# Mutating a minibinder against the phosphocarrier protein HPr

The target is the phosphocarrier protein HPr from Actinomycetota.

Target sequence: MASTTVTVGSTVGLHARPATVIAEAAAAYDDEILISLVDGDEDDEPADATSSLMIMALGAEHGDSVTVSSDDADAVAAIAALVEKNLDEE

Starting binder sequence: SRQFQRVLKAFDDLLDEAVRRVVEEGEEFPMERLLAINRPVLESLSKEQLRALLQDGSDGLSARIEAASEEHREALRRDKAAMVSYLEGLIAAR

Backbone model:
Amino acid sequence: MASTTVTVGSTVGLHARPATVIAEAAAAYDDEILISLVDGDEDDEPADATSSLMIMALGAEHGDSVTVSSDDADAVAAIAALVEKNLDEE
Amino acid sequence: SRQFQRVLKAFDDLLDEAVRRVVEEGEEFPMERLLAINRPVLESLSKEQLRALLQDGSDGLSARIEAASEEHREALRRDKAAMVSYLEGLIAAR
């Protein structure tokens, strides 16, 4: 199990467009990838990174910390990099 | 629950993304595709939760159709019909 904690880079937070970019990237990996909000509600389920709805439902805003975890260390690195990127810049 | 309420809010935000894909990219059935990506989550929801998504999605997309320029309305109506059919299928399978 690999994991890393990173800061949300998208200035709008993990809303529809950045969440969809992440979900589409996560679909390339066979292993489950989970994203959870640091200091989030302990009753909440972690988000499956292939689900844009669950990523958005985290409520993660710009500057919040999230933990990305998976058995695939390459997947963790790739998804965490996308979370850190400001996906709204183009 | 609070988490489900955030799912409802997120669903409404996906409607904005679907409209953008029609208007800016000419994509056919973007909302249906966005739902298909989320199928495992949608399959975990109760019948009541799916009905809430269906109602919010239908109302939300209708409002966006009314606000859209005439040239995009037919594509948005087709996507709404596909979204409704998709969610009704999930509800019926429960």

Every structure here is computed, and every binding outcome is inferred from those models rather than measured.

## Q3R

The Q3R mutant underperforms the starting design in silico and is set aside. In the binder's first helix, Q3 rests against target D44 and hydrogen-bonds to the backbone of target E45. Arginine trades these contacts for a salt bridge with E45, while binder R2 meets target D41. The glutamine's fit to this acidic loop seems worth more than an added charge pair.

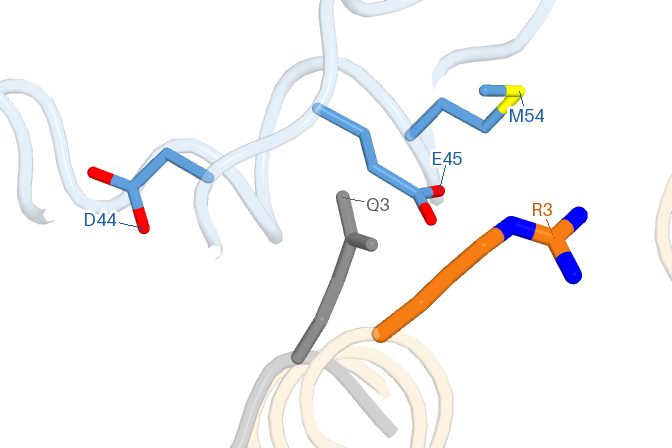
Q3R, with the old side chain in gray, the new one in orange, and target D44, E45 and M54 in blue. Only one of the repeated predictions is pictured each time, with dashes for its possible hydrogen bonds; the description keeps to bonds found in a majority of the models.

## R6E

Predicted affinity falls with R6E, so the starting design stays. Binder R6 forms a salt bridge with target D44 and lies against target A57, hydrogen-bonding to its backbone. Glutamate only grazes A57, and binder Q3 loses its loop contacts too. A negative charge probably suits this acidic neighbourhood poorly, despite new contacts farther along the helix.

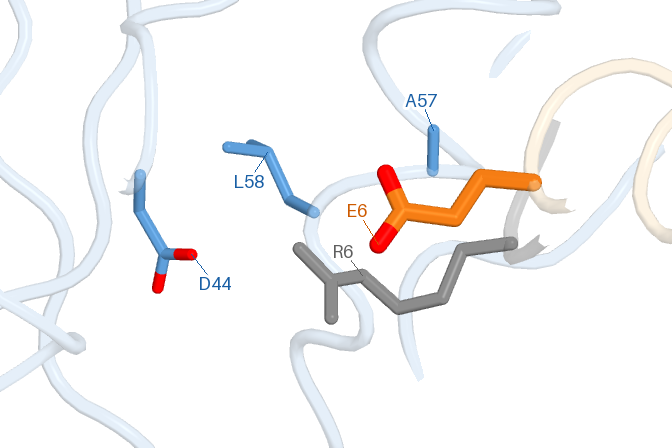
R6E beside target D44, A57 and L58.

## V41Y

The V41Y mutant is expected to be a stronger binder and becomes the best design so far. In the binder's second helix, valine touches target M54, whereas tyrosine reaches target S51 as well. Binder E17 and I37 also gain contacts with target A16 and E24, respectively. The larger ring plausibly covers the surface around the methionine more fully.

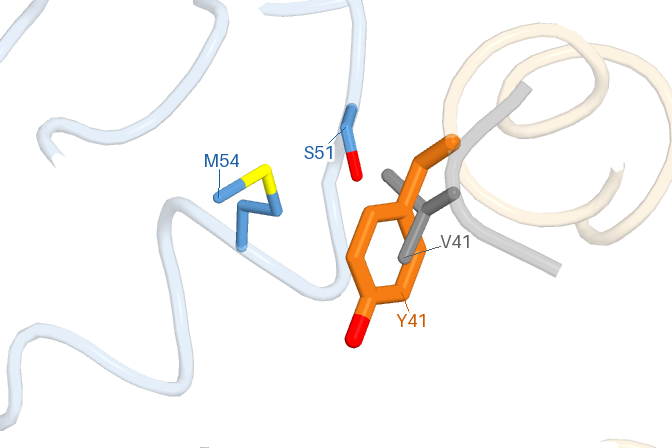
V41Y with target S51 and M54.

## V7W and Y41V

Together, V7W and Y41V make predicted affinity fall sharply, and neither is kept. Like the valine it replaces, binder W7 only brushes the target, while restoring V41 gives up the contact with target S51. Binder Q3 also loses its hold on the acidic loop. Undoing the tyrosine probably explains part of the loss, but the tryptophan's share is not isolated.

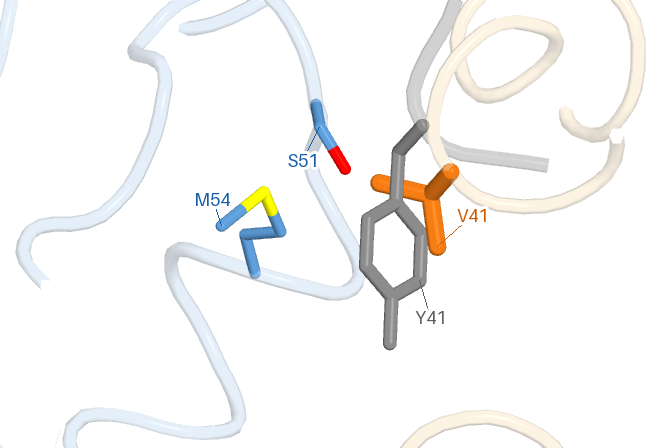
Y41V with target S51 and M54.

## N38H

N38H is expected to hurt badly and is discarded. Binder N38, in the second helix, hydrogen-bonds to target S51 and S52 and to the backbone of S52 and L53, while nestling against S51 and L53. The histidine cannot be placed reliably, so its contacts are unknown. Its ring may be unable to reproduce the bonding geometry of the small amide.

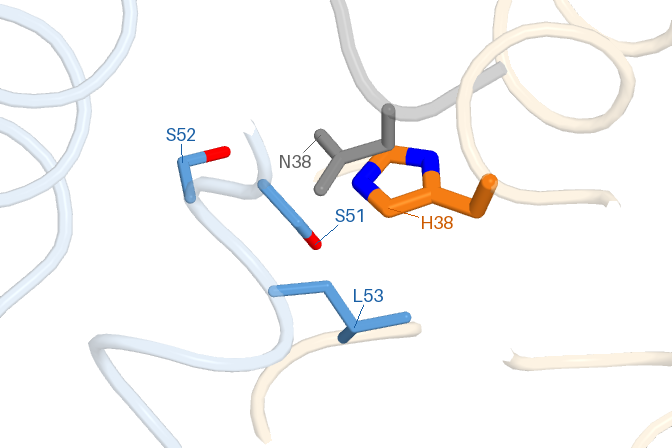
N38H near target S51, S52 and L53.

## I37Q

Predicted affinity rises with I37Q, which is carried forward alongside V41Y. Binder I37 leans on target E24, whereas glutamine lies against target A23 and hydrogen-bonds to target S52. Elsewhere, binder R2 gains a salt bridge with target D41. The benefit could come from the new contacts or from removing a branched, hydrophobic side chain from beside a charged one.

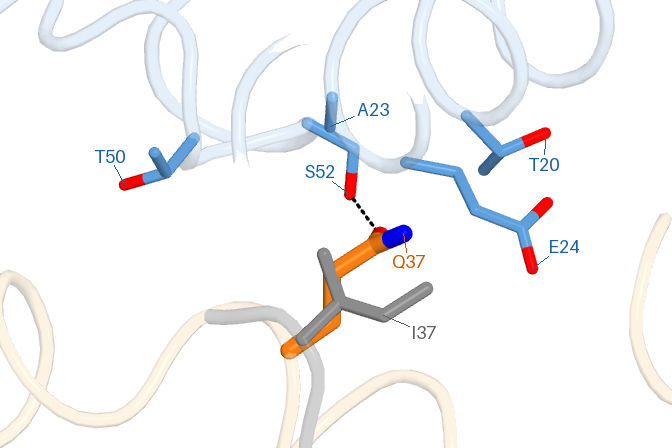
I37Q among target T20, A23, E24, T50 and S52.

## Y41F

Y41F leaves predicted affinity about level, and the tyrosine stays. Both rings contact target M54, and phenylalanine also touches target L53. The hydroxyl therefore appears dispensable, which suggests that the aromatic ring is the useful part of this binder residue.

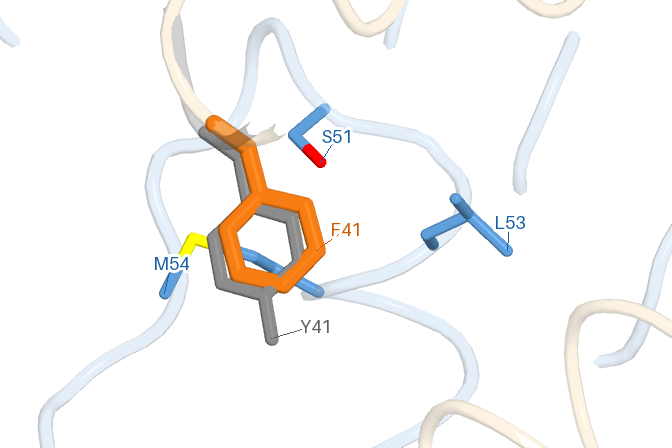
Y41F beside target S51, L53 and M54.

## N38W

The N38W mutant is expected to be a much weaker binder and is dropped. Tryptophan keeps a hydrogen bond to target S52 and contact with target L53, but loses the bonds to target S51 and the backbone. Binder L34 also parts from target T20. New contacts along the binder's first helix apparently cannot replace the asparagine's network.

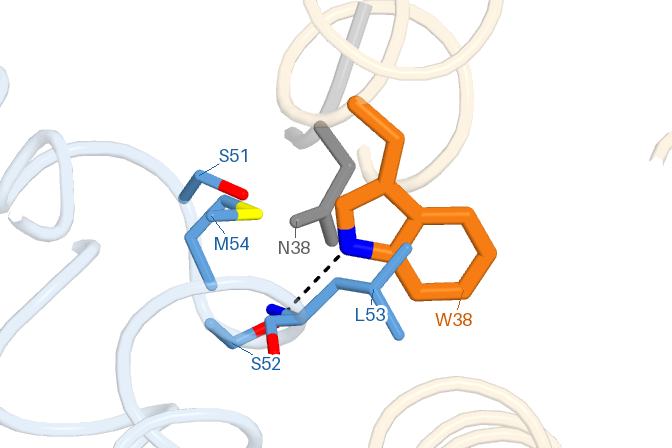
N38W with target S51, S52, L53 and M54.

## L34F

In silico, L34F roughly matches the best design so far, so leucine is retained. Either side chain at this second-helix position sits against target T20. Binder E17 gains a contact with target R17, but the larger ring itself finds no new partner, which may be why it adds little.

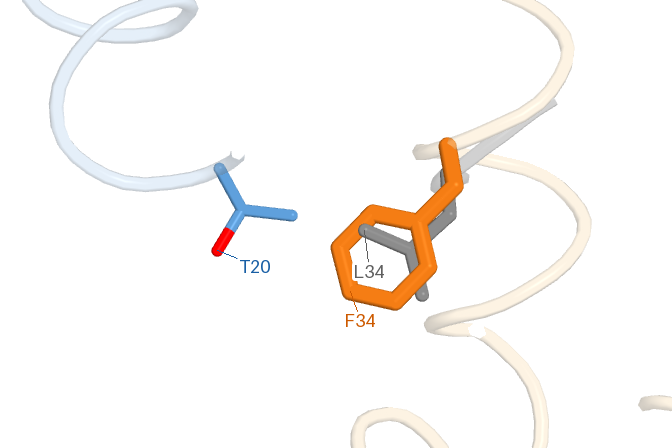
L34F next to target T20.

## D13E and Q55R

The mutant combining D13E and Q55R outperforms the best design so far in silico, and both mutations are kept. Binder D13 only skims target H15 and A16. Glutamate, longer by a methylene group, hydrogen-bonds to H15 and rests against target M56. Position 55, in the binder's third helix, makes no lasting target contact before or after. The added reach of E13 is the likelier explanation, although neither mutation is tested alone.

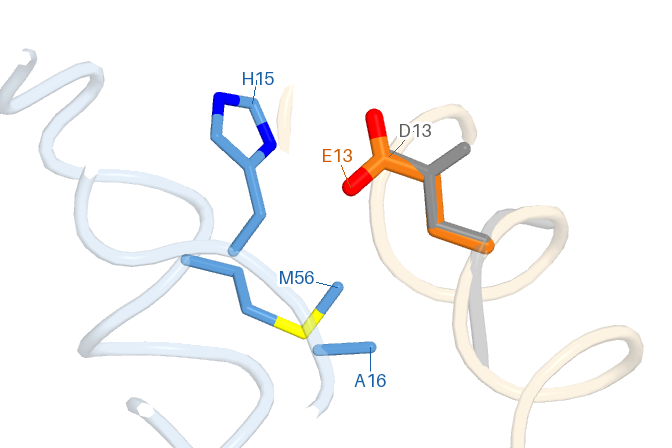
D13E with target H15, A16 and M56.

## Q37A

Q37A is expected to make little difference, and glutamine remains. Alanine gives up the contact with target A23 and the hydrogen bond to target S52, leaving only a faint touch on target T50. Those glutamine contacts thus seem unnecessary, and the earlier gain from I37Q may owe more to the removal of isoleucine.

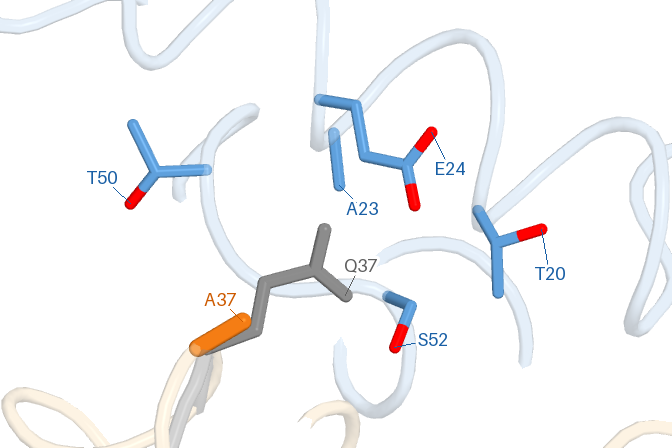
Q37A among target T20, A23, E24, T50 and S52.

## N38T

With N38T, predicted affinity falls steeply, so asparagine is kept. Threonine still touches target S51 and L53 but makes none of the hydrogen bonds of binder N38. Being small and polar is apparently insufficient: the site seems to need the reach of an amide that can both donate and accept hydrogen bonds.

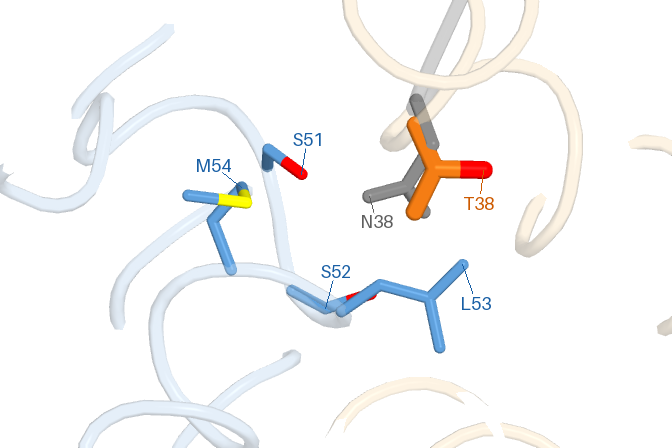
N38T near target S51, S52, L53 and M54.

## R6L

The R6L mutant underperforms in silico and is not adopted. Leucine preserves contact with target A57 but can form neither the hydrogen bond to its backbone nor the salt bridge with target D44. Binder R2 pairs with D44 instead, seemingly without making up the loss. Since a neutral replacement also does worse, charge repulsion is unlikely to be the whole explanation for R6E.

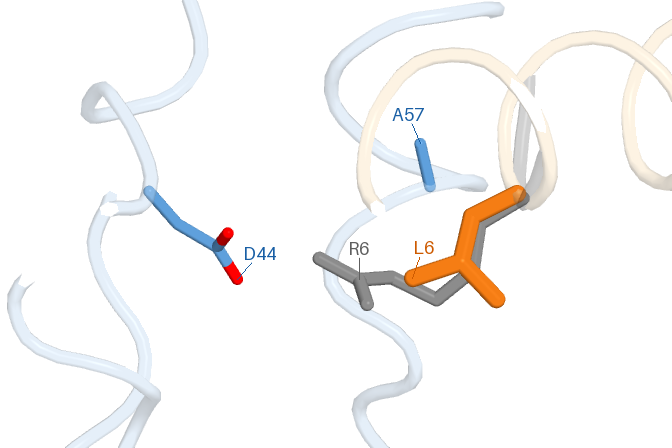
R6L beside target D44 and A57.

## A10W

A10W is expected to hurt greatly, and alanine stays. Binder A10 sits against target M56, whereas tryptophan contacts target H15 instead. Binder F11 and L14 both lose target L53, and binder E13 loses M56, although binder V7 and Y41 pick up L53. The bulky ring probably keeps the first helix from settling closely on this hydrophobic patch.

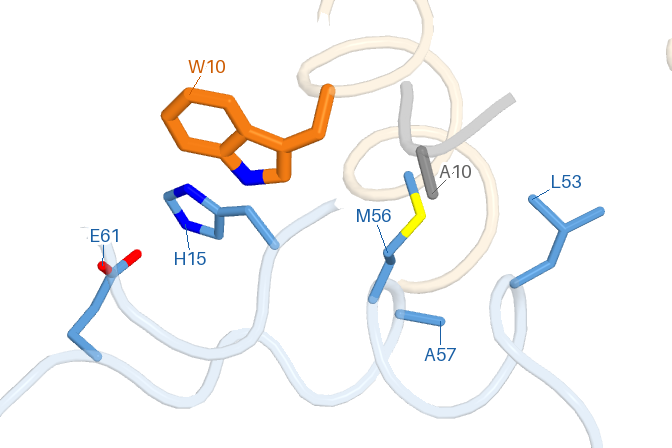
A10W among target H15, L53, M56, A57 and E61.

## R21Q

Predicted affinity is essentially unchanged by R21Q, which is not carried forward. Binder R21, in the first helix, hydrogen-bonds to target T20 and forms a salt bridge with target E24. Glutamine holds no consistent contact, while binder L14 gains one with target A16. The arginine's interactions may bring little net benefit, as is common when water competes for polar groups.

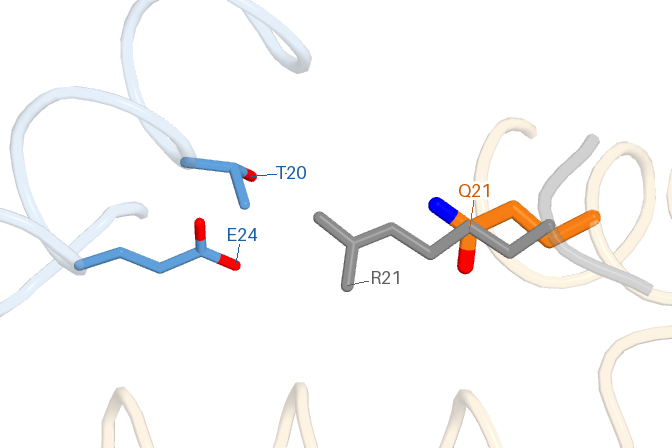
R21Q with target T20 and E24.

## V7W and E13F

Combining V7W with E13F gives a mutant that underperforms by a wide margin in silico, and both mutations are discarded. Binder W7 scarcely reaches target A57. Binder F13 still touches target H15 and M56 but lacks the hydrogen bond to H15, and binder Q3 loses contact with target D44. Both mutants containing W7 fare poorly and disturb Q3, which casts suspicion on the tryptophan, but the missing hydrogen bond could also matter.

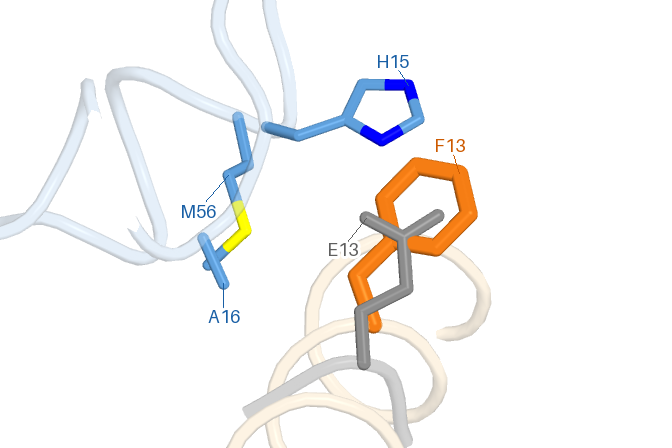
E13F beside target H15, A16 and M56.

## R6W

R6W is expected to give a weaker binder, so arginine is retained. Tryptophan lies against target A57 without bonding to its backbone or pairing with target D44, and binder Q3 loses its loop contacts. As with leucine, hydrophobic contact seems a poor substitute for the arginine's polar interactions.

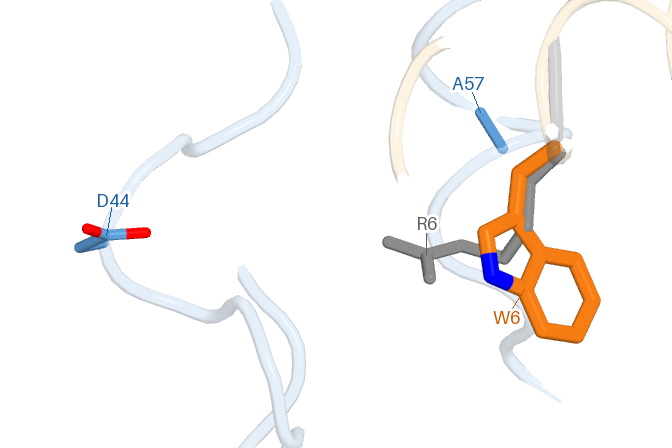
R6W with target D44 and A57.

## The design with D13E, I37Q, V41Y and Q55R

The best design overall carries D13E, I37Q, V41Y and Q55R. It is expected to be a much stronger binder than the starting design, and its interface is predicted with confidence.

Final binder sequence: SRQFQRVLKAFDELLDEAVRRVVEEGEEFPMERLLAQNRPYLESLSKEQLRALLRDGSDGLSARIEAASEEHREALRRDKAAMVSYLEGLIAAR

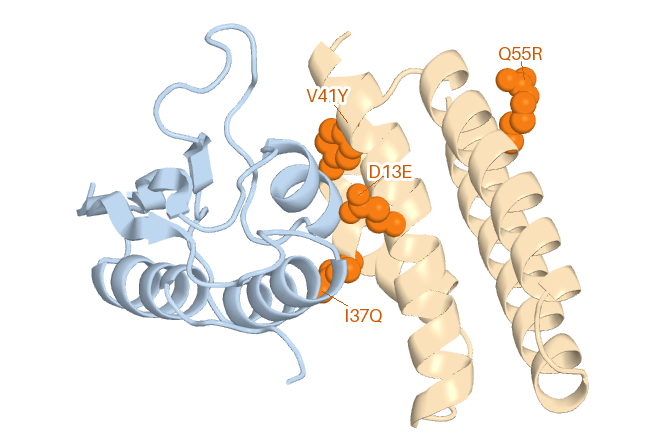
The final complex, with the target in pale blue, the binder in pale orange, and side chains that differ from the start as orange spheres.

## What the predictions favor against HPr

The clearest preference is for asparagine at binder position 38, hydrogen-bonded to target S51, S52 and the adjoining backbone. Histidine, tryptophan and threonine all lower predicted affinity sharply. Near the target's acidic D44 and E45, the predictions favor binder Q3 over arginine, and binder R6 over acidic or hydrophobic replacements. Like N38, both bond to the target's backbone, which suggests that geometry matters alongside charge.

The target's hydrophobic L53, M54 and M56 are best covered by a small residue at binder position 10, the nonpolar F11 and L14 (neither of which is varied), and an aromatic ring at 41. Glutamate at binder position 13, reaching target H15, also appears favorable, though its gain is seen only together with Q55R.

Other binder positions are more tolerant: 21 accepts arginine or glutamine, 34 accepts leucine or phenylalanine, and 37 accepts glutamine or alanine, with isoleucine less favored. The predictions argue against bulk at position 10, probably against tryptophan at 7, and against giving up the hydrogen bonds to the target's backbone.